Redesigning a nanobody against bacterial dephospho-CoA kinase: replacements at a mixed helical surface

The target is dephospho-CoA kinase from bacteria, which catalyzes the last step of coenzyme A synthesis. The site poses a mixed chemical problem. Target helices offer a nonpolar and aromatic strip (P89, Y92, W95, L96, A97, L126), but charges of both signs border it: K93 and K203 are positive, E100 and D128 negative. A binder must cover the strip while giving the polar groups around it suitable partners.

The binder is a nanobody, numbered sequentially along the chain shown. Nothing here was measured: the structures and the outcomes alike are computed. Each round changes the best design so far, and its replacements are kept only if the result is predicted to be better.

Target sequence: MLNVGLTGGIACGKSTVAGMFVKNGAHLIDFDRLAHEIQEPGKPAWQEVVKIFGKEILSPDGGIDRVKLGNIVFTDKEKLTKLNRIVHPLIYKEWLARQEKISQKDNHAIILADVPLLFEGRMQHLFDLTILVLIAPEEQIRRLMARNHISRGDAEQRLKSQMPIDEKNALADIVIDNKNGISETEKTVKQVWRELLMREKQKQ
Starting binder sequence: QVQLQESGGGLVQPGGSLRLSCAASGSISSFRYMGWYRQPPGKQREWVATIFGNGLLIYADSVKGRFAISRDNAKNTVYLQMNDLKPEDTAVYYCNANGSRTYSWGQGTQVTVSS

Predicted complex (target, then binder):
């Protein structure tokens, strides 16, 4: 069994690359979806978050209002740290439980964790290796402007809020440059997939 | 390949305590994580507890507050302290290690909690 962390810069096409790995045989665990699921009303993370942050952060349906909670923790580093201390262990717990179920069905599973902000969160230690999906910063800006209907200045500010791409590139074990269209990216993913298969066998 | 050897299993009454040990044949200080799993009679193996290289500890809901995982890097050993044992804790307990060049399982140790 091999644990692979997948991340990417804003608007880099990470979900497309994740889909290509799944077609090759990877088992996908989406950390953003896990974070949402563990915080559903009545679950342990929901209870702890409500206990710490108050019922004010709830939507009328009882779910956590991500905008309200985000506004609180974005401006308060101590509260962000408290939130992460609640949420990260529960994500890791669910991730480990899902790994065990997958491994019982596939001894040689390659498990791809889709982790937004993997390097910013310093989560690389969880994985056997990390894959970074990137494109040129100018293309990120263009895609952000088109997708989100925002100015170039706003798109540039969002890019600057993340770890610089050169720093991520130095941290990643594998880099997939998604600049040359789907066909070329599929070829690169197939090459990377063969490397992942070899690393899984060596680990076993 | 790092070899893992569990010990400390046995027969215990409900409410009793046991301490399991997992001795590694090499250094554990660089492992990403080590953990305990258990296989109850006639059931699939299930995750119990994990200790990460950065010291983070996580537990399955069924054992949280009763079990404590720890490690001693000098002895290359991971422990599972099991308190307030219940009949449903009866299982073969396995140690697992996960590192960049290591994915190893121990042979298991039997824990039996009899009423």
């Amino acid at each position: 069994m091999l644990n692979v962390g997948l991340t990417g810069g804003i608007a880099c096409g990470k979900s497309t690359v994740a889909g290509m790995f799944v077609k090759n045989g990877a088992h996908l665990i989406d950390f953003d979806r896990l974070a949402h699921e563990i915080q559903e009303p009545g679950k342990p993370a929901w209870q702890e978050v409500v206990k710490i942050f108050g019922k004010e952060i709830l939507s009328p349906d009882g779910g956590i209002d991500r905008v309200k909670l985000g506004n609180i923790v974005f401006t308060d580093k101590e509260k962000l740290t408290k939130l992460n201390r609640i949420v990260h262990p529960l994500i890791y717990k669910e991730w480990l439980a899902r790994q065990e179920k997958i491994s019982q069905k596939d001894n040689h599973a390659i498990i791809l964790a889709d982790v937004p902000l993997l390097f910013e969160g310093r989560m690389q230690h969880l994985f056997d290796l990390t894959i970074l999906v990137l494109i040129a910063p100018e293309e990120q800006i263009r895609r952000l402007m088109a997708r989100n209907h925002i100015s170039r200045g706003d798109a540039e500010q969002r890019l600057k809020s993340q770890m610089p791409i050169d720093e991520k590139n130095a941290l990643a074990d594998i880099v997939i440059d998604n600049k040359n269209g789907i066909s070329e990216t599929e070829k690169t993913v197939k090459q990377v997939w063969r490397e992942l298969l070899m690393r899984e066998k060596q680990k076993q | 390949q790092v070899q893992l050897q569990e010990s400390g299993g046995g027969l215990v009454q409900p409410g009793g305590s046991l301490r399991l040990s997992c001795a590694a044949s090499g250094s554990i200080s660089s492992f990403r994580y080590m953990g305990w799993y258990r296989q109850p009679p006639g059931k699939q193996r299930e995750w119990v507890a994990t200790i990460f290289g950065n010291g983070l500890l996580i537990y399955a809901d069924s054992v949280k507050g009763r079990f404590a995982i720890s490690r001693d890097n000098a002895k290359n050993t991971v422990y599972l302290q099991m308190n307030d044992l219940k009949p449903e804790d009866t299982a073969v307990y396995y140690c697992n290690a996960n590192g960049s060049r290591t994915y190893s399982w121990g042979q298991g140790t039997q824990v039996t909690v009899s009423s």

In the starting model, binder residues Y33, W47, T50, F52, L56 and I58 cover the strip. Binder R45 pairs with target E100, and binder D61 with target K93. Binder R32 reaches target D128, while N98 and Y103 lie near target K203.

Round 1. Computationally, the binder carrying R32T and S100P binds far more favorably than the best design so far, here the starting binder. Both replacements are carried forward. In CDR1, R32 forms a salt bridge with target D128, hydrogen-bonds to the backbone of F127 and D128, and packs against both. T32 gives all this up and packs on L126 instead. In CDR3, residue 100 stays at the margin, near D128 before and near D128 and K203 after. Elsewhere, the backbone of binder G99 gains a hydrogen bond to K203, and W47 gains packing on E100. The charged contacts of R32 therefore seem dispensable in the model, though the two replacements are not separated.

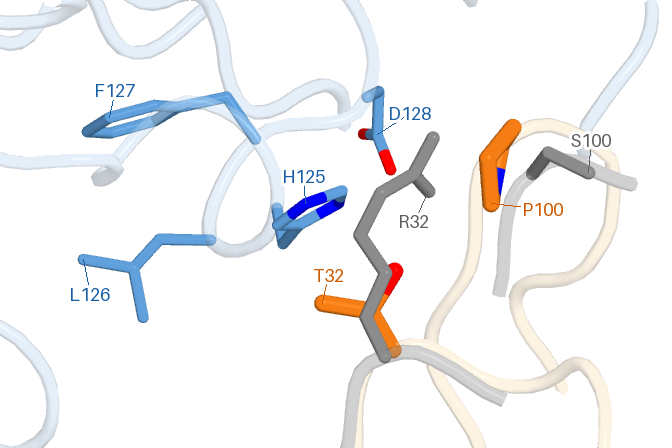
R32T and S100P near target residues H125, L126, F127 and D128, with the old side chains in gray, the new ones in orange and the target's residues in blue. Throughout, dashed lines are the polar contacts of just the one model drawn; the description keeps to bonds found in a majority of the models.

Round 2. Entry note: the T32K, G99N variant of this binder is predicted to bind the target far less tightly than the best design so far, and neither replacement is kept. T32 packs on target L126 from CDR1, and G99, in CDR3, hydrogen-bonds to K203 through its backbone. The variant yields no reliable placement on the target, so its new contacts cannot be read. One possible reason is size: lysine is much larger than threonine, and asparagine adds a side chain where glycine has none.

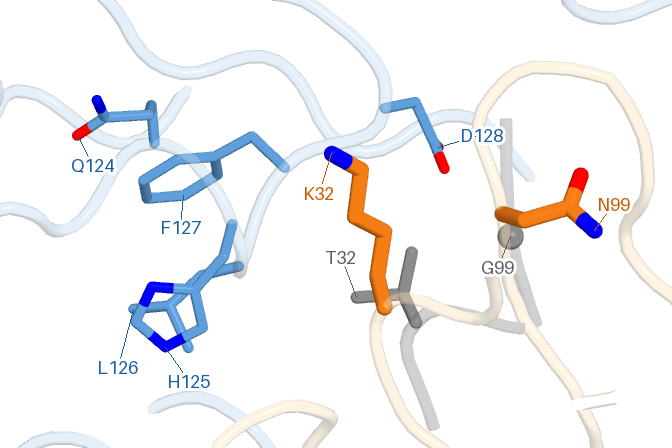
T32K and G99N near target residues Q124, H125, L126, F127 and D128.

Round 3. As long as P100W and R101Q are included, the binder is expected to underperform the best design so far by a wide margin. The design keeps P100 and R101. Both sit in CDR3 and make only marginal contact, P100 with target D128 and K203, R101 with K203. Tryptophan brings a large aromatic group, and glutamine removes a positive charge close to a lysine. The second change might have been expected to help, yet the model finds no dependable pose. The earlier contacts are too slight to explain so large a loss.

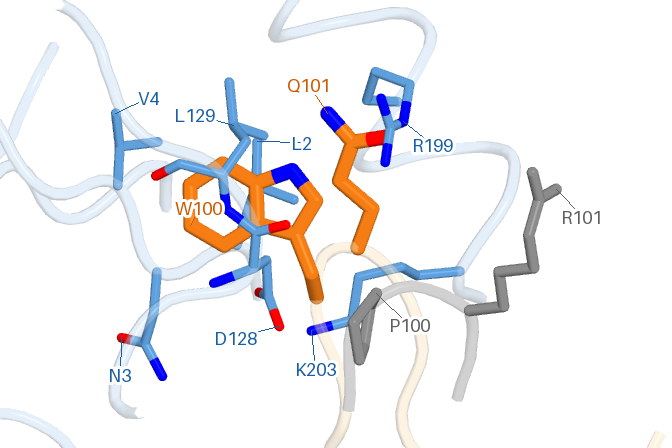
P100W and R101Q laid onto the earlier design's pose, near target residues including N3, D128, R199 and K203.

Round 4. Interface score for T32L and Y103D against the target: likely much worse than that of the best design so far, which stands unchanged. T32 packs on target L126. Y103, near the end of CDR3, packs on M1 and K203. Leucine is nonpolar, like L126, and aspartate carries the charge opposite to that of K203, so each has some chemical appeal. Even so, the variant has no trustworthy pose. Aspartate lacks tyrosine's broad ring, and losing that surface over M1 and K203 may cost more than the new charge returns.

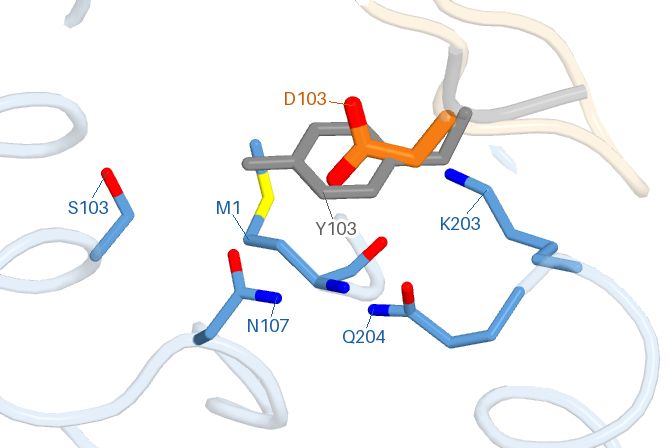
Y103D laid onto the earlier design's pose, near target residues M1, S103, N107, K203 and Q204.

Round 5. Computationally, the binder carrying L56M, G99M and P100R binds far less favorably than the best design so far. None of the three is retained. In CDR2, L56 packs on target Y92, and M56 covers both Y92 and P89. In CDR3, R100 gains a salt bridge with D173 and a hydrogen bond to the backbone of D128, on which it also packs. Against this, M99 no longer makes the backbone hydrogen bond to K203 that G99 makes. Binder Y33 loses its hydrogen bond to N3, and W47 its packing on L96 and E100. The new charged contacts apparently do not repay these losses.

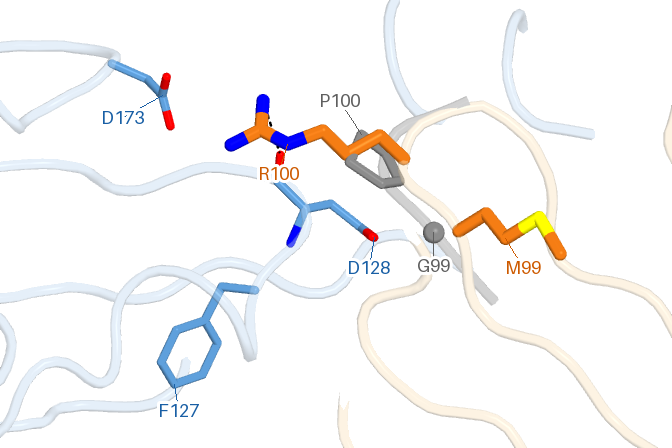
P100R and G99M near target residues F127, D128 and D173.

Round 6. Entry note: the P100S, Y103R variant of this binder is predicted to bind the target far less tightly than the best design so far, so P100 and Y103 remain. In CDR3, S100 has only a marginal contact, with target F127. R103 still packs on K203 but no longer on M1, as Y103 does. The whole binder shifts in the model. T32 gains a hydrogen bond to the backbone of H125, while Y33 loses its hydrogen bonds to N3 and Q99. Placing arginine against K203 brings two positive charges together, a plausible part of the penalty.

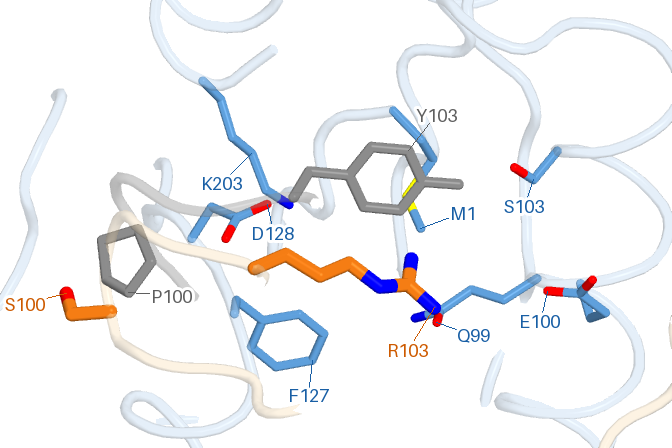
Y103R and P100S near target residues including M1, Q99, E100, D128 and K203.

Round 7. As long as T32H, Y33S and I58L are included, the binder is expected to underperform the best design so far, and by a large margin. All three are dropped. In CDR1, T32 packs on target L126, and Y33 hydrogen-bonds to N3 and Q99 while packing on L96. In CDR2, I58 packs on P89, K93 and L96. No confident placement remains after the change. Serine is probably too small to replace tyrosine's reach and ring, though the shares of T32H and I58L cannot be told apart from it.

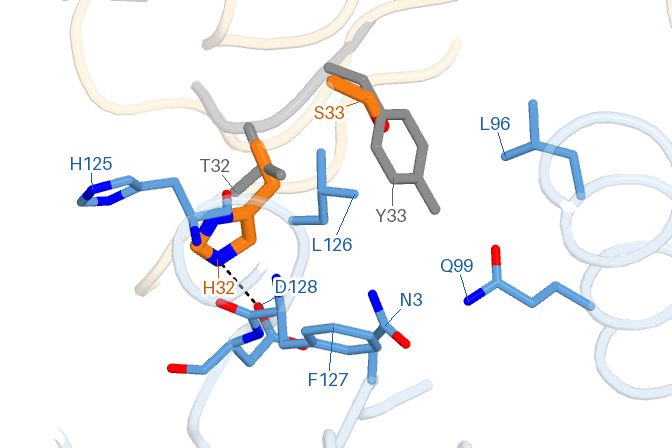
T32H and Y33S near target residues including N3, L96, Q99, L126 and D128.

Round 8. Interface score for L56I and Y59N against the target: likely worse than that of the best design so far, which keeps L56 and Y59. Both positions lie in CDR2. L56 packs on target Y92, whereas I56 has only a slight contact there. Residue 59 stays at the edge near K93 whether it is tyrosine or asparagine. Isoleucine is as nonpolar as leucine but differently branched, so shape rather than polarity may account for the weaker contact with Y92.

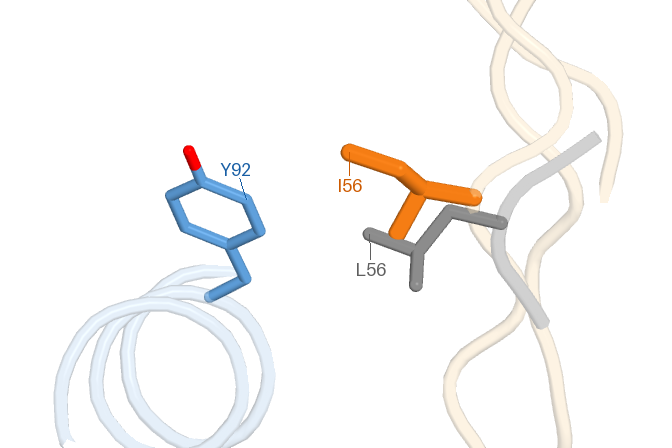
L56I near target residue Y92.

Round 9. Computationally, the binder carrying F31I and M34I binds more favorably than the best design so far. Both replacements are carried forward. They lie in CDR1, and neither the old side chains nor the new ones have a steady contact with the target. The one gain listed at the interface is elsewhere, where binder P100 now packs on target D128. Any benefit is therefore presumably indirect, perhaps through the loop's own packing, but the contacts do not establish this or divide the effect between the two.

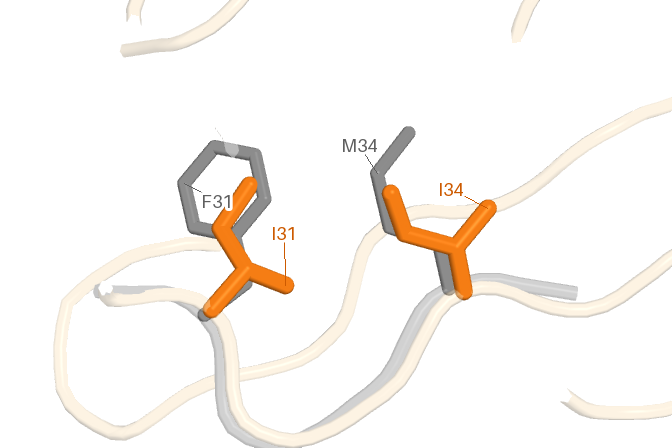
F31I and M34I, with no target residue close enough to be drawn.

Round 10. Entry note: the T50Y, N98D variant of this binder is predicted to bind the target far less tightly than the best design so far, and T50 and N98 stay. T50, in CDR2, packs on target L96. N98, in CDR3, hydrogen-bonds to K203. Aspartate would offer K203 an opposite charge, which looks favorable on paper, but the variant has no reliable pose. Tyrosine is far bulkier than threonine and may crowd the surface around L96. The pairing leaves open which replacement does the harm.

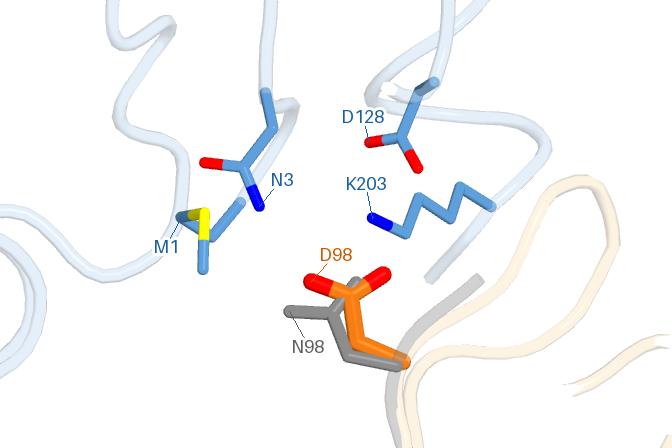
N98D laid onto the earlier design's pose, near target residues M1, N3, D128 and K203.

Round 11. As long as T32W and Y103W are included, the binder is expected to fall far behind the best design so far. It goes forward without them. T32 packs on target L126 in CDR1, and Y103 packs on M1, K203 and Q204 in CDR3. Both tryptophans are aromatic and larger than the residues they replace, and the model cannot settle the variant on the target. Excess bulk is a reasonable suspicion, especially at the position held by small threonine, but the two changes are not tested apart.

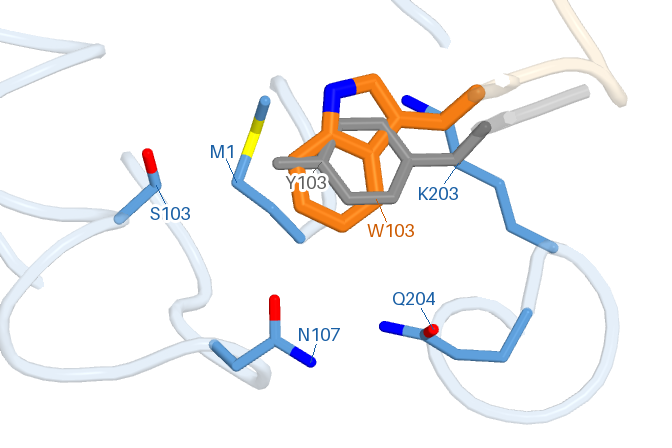
Y103W near target residues M1, S103, N107, K203 and Q204.

Round 12. Interface score for L56N, Y59W and T102S against the target: likely much worse than that of the best design so far, which is left as it is. In CDR2, L56 packs on target Y92, while N56 has no steady contact with the target. W59 remains marginal beside K93, as does S102, in CDR3, beside K203. Binder W47 also loses its packing on A97 and E100, and P100 its packing on D128. Asparagine is polar and a poor substitute for leucine against an aromatic ring, which probably contributes to the loss.

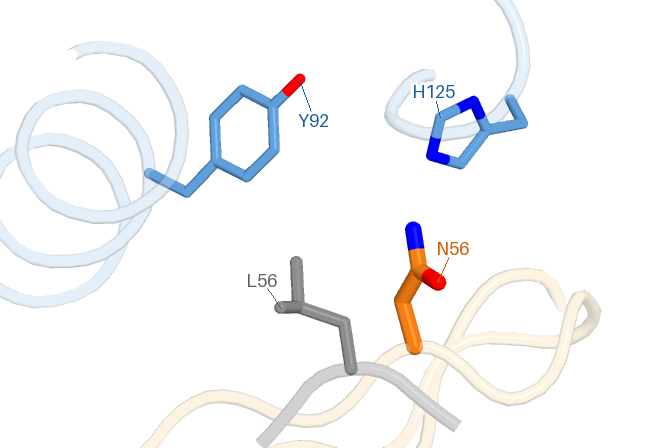
L56N near target residues Y92 and H125.

Round 13. Computationally, the binder carrying F52W and L56R binds far less favorably than the best design so far, and F52 and L56 are retained. These CDR2 residues both serve the nonpolar strip, F52 by packing on target W95, L96 and L126, and L56 by packing on Y92. The variant gives no dependable pose. Arginine places a positive charge where leucine meets an aromatic surface, and that may be unfavorable here. Tryptophan keeps the aromatic character of F52 but is larger, and its own effect is unknown.

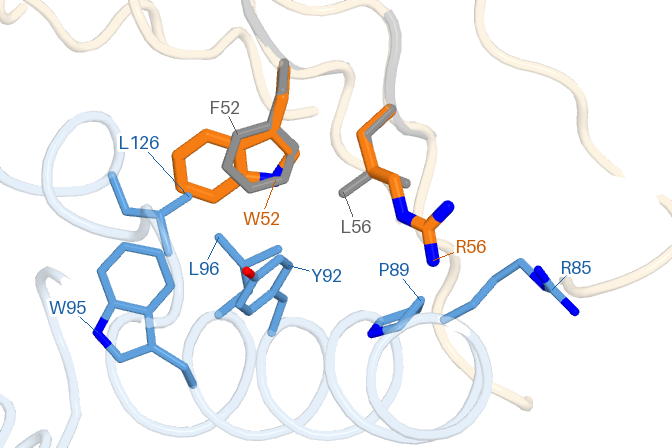
F52W and L56R laid onto the earlier design's pose, near target residues including P89, Y92, W95, L96 and L126.

Round 14. Entry note: the Y33W, Y59W, Y103L variant of this binder is predicted to bind the target far less tightly than the best design so far. The three tyrosines stay. W33 still packs on target L96 and gains a hydrogen bond to the backbone of L126, but the hydrogen bonds of Y33 to N3 and Q99 disappear. L103 packs on Q204 and hydrogen-bonds to it through its backbone, yet no longer covers M1 and K203. W59 remains marginal near K93. The binder shifts, and Q1, N98 and G99 all lose hydrogen bonds to K203. The polar contacts lost likely outweigh those gained.

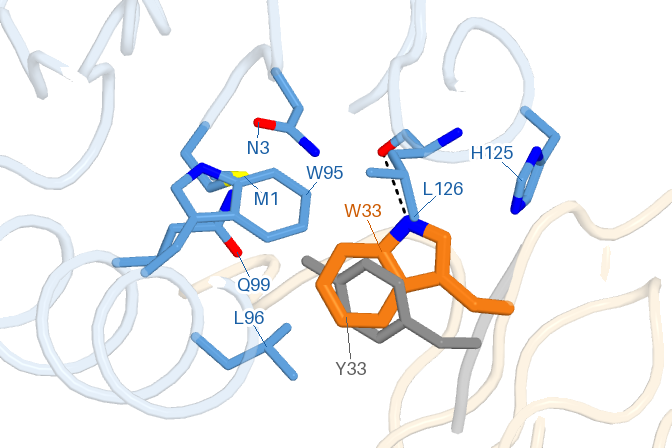
Y33W near target residues including N3, W95, L96, Q99 and L126.

Round 15. As long as F52L, G53R and N54D are included, the binder is expected to outbind the best design so far. All three CDR2 replacements are carried forward. F52 packs on target W95, L96 and L126, while the smaller L52 packs on Y92 instead. R53, like G53 before it, has no steady contact with the target. N54 lies marginally near H125, and D54 has no steady contact at all. The listed contacts thus become fewer at these positions while the prediction improves. They do not explain the gain, nor do they show which replacement brings it.

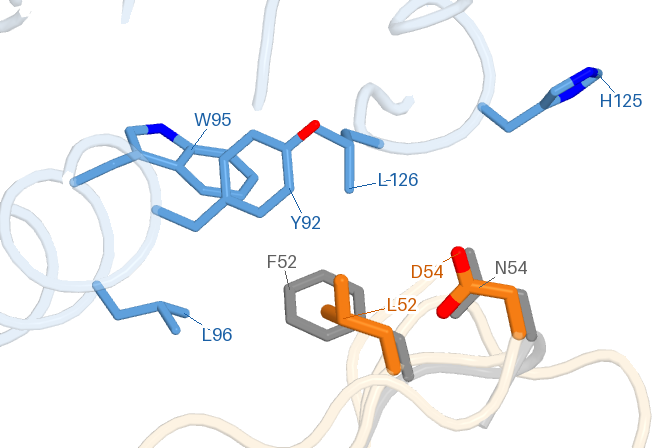
F52L and N54D near target residues Y92, W95, L96, H125 and L126.

Round 16. Interface score for Y33S, L56Y and G99N against the target: likely much worse than that of the best design so far, and none of these replacements is kept. Y33 hydrogen-bonds to target N3 and Q99 and packs on W95 and L96. L56 packs on P89 and Y92, and the backbone of G99 hydrogen-bonds to K203. With all three changed, no convincing pose emerges. Serine cannot supply the aromatic surface of Y33, a likely handicap, but L56Y and G99N may matter as well.

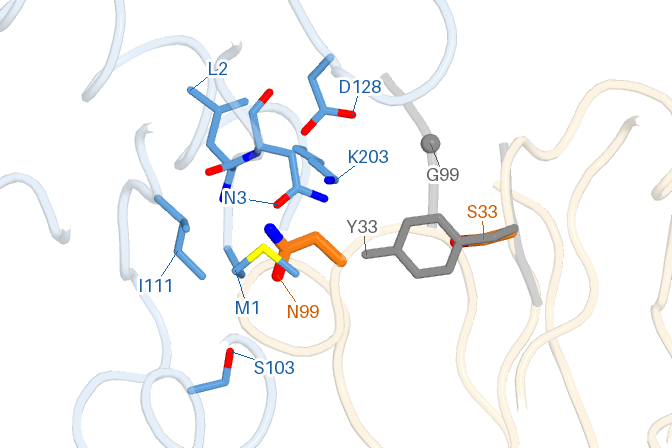
Y33S and G99N laid onto the earlier design's pose, near target residues including M1, N3, D128 and K203.

Round 17. Computationally, the binder carrying L52F, P100S and Y103R binds far less favorably than the best design so far, which keeps L52, P100 and Y103. F52 packs on target Y92 and L126, a wider contact than that of L52 with Y92 alone. S100 loses the packing of P100 on D128. R103 still packs on M1 and K203 but not on Q204, and its positive charge lies close to that of K203. Binder N98 also loses its hydrogen bond to K203, and Y33 its hydrogen bond to Q99. Repulsion between the like charges is a plausible contributor.

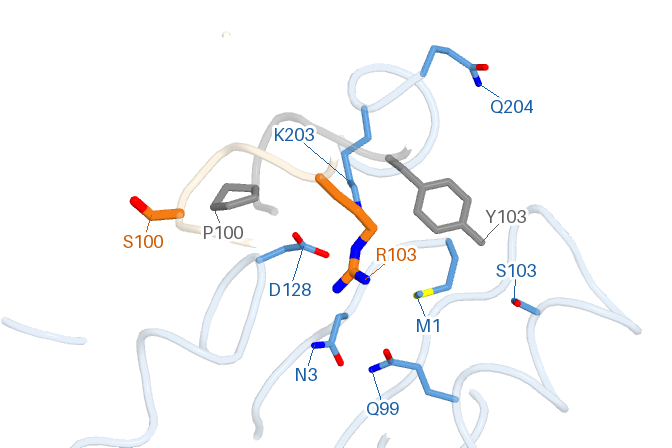
Y103R and P100S near target residues including M1, D128, K203 and Q204.

Round 18. Entry note: the L52Y, P100N, T102E variant of this binder is predicted to bind the target far less tightly than the best design so far, and it is set aside. L52 packs on target Y92 from CDR2, and P100 packs on D128 from CDR3. T102 is only marginally near K203, where glutamate would bring an opposite charge. That apparent advantage does not rescue the variant, which has no reliable pose. The contacts do not show which of the three replacements is responsible.

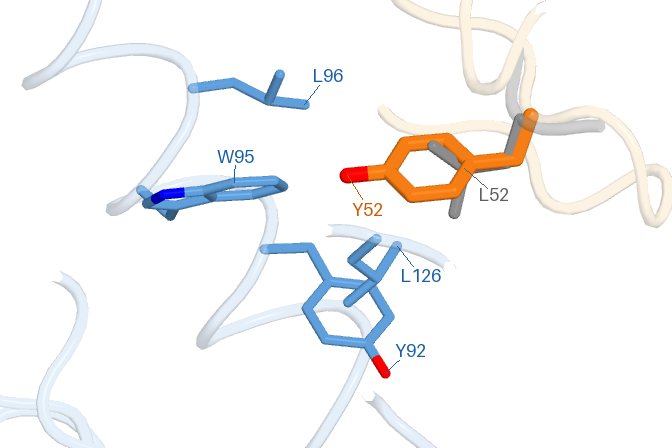
L52Y laid onto the earlier design's pose, near target residues Y92, W95, L96 and L126.

The overall best is the design from round 15. It differs from the starting binder by F31I, R32T, M34I, F52L, G53R, N54D and S100P, and it is predicted to bind far better than that binder.

Final binder sequence: QVQLQESGGGLVQPGGSLRLSCAASGSISSITYIGWYRQPPGKQREWVATILRDGLLIYADSVKGRFAISRDNAKNTVYLQMNDLKPEDTAVYYCNANGPRTYSWGQGTQVTVSS

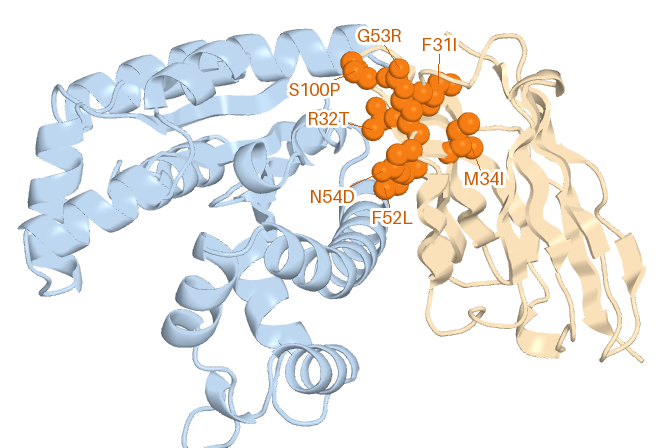
The whole final complex, with the target in pale blue, the binder in pale orange, and the side chains that differ from the start as orange spheres.

What this target wants from a binder, as far as the predictions show, is a nonpolar CDR2 surface with well-placed polar contacts around it. At position 56 they favor leucine, which packs on target P89 and Y92; every alternative tried there loses, though always alongside other changes. I58 and T50 complete this surface, and a compact residue seems preferable at 50. At 52, leucine belongs to the best design, but its separate value over phenylalanine is not established.

In CDR1, the predictions favor tyrosine at 33, which combines a ring over W95 and L96 with hydrogen bonds to N3 and Q99. Serine and tryptophan both accompany large losses. Threonine is favored at 32, where each larger side chain tried comes with a worse result, again never alone.

In CDR3, tyrosine at 103 suits M1, K203 and Q204, and arginine there is best avoided beside K203. Glycine at 99 and proline at 100 are also favored, with the same caution about combined changes. N98 supplies a hydrogen bond to K203. In the framework, W47 packs along the strip, R45 pairs with E100 and D61 with K93. These three are never varied, so their importance is inferred from contacts alone. The broader lesson is that an added charge or a larger side chain is not predicted to help merely because a suitable partner lies nearby.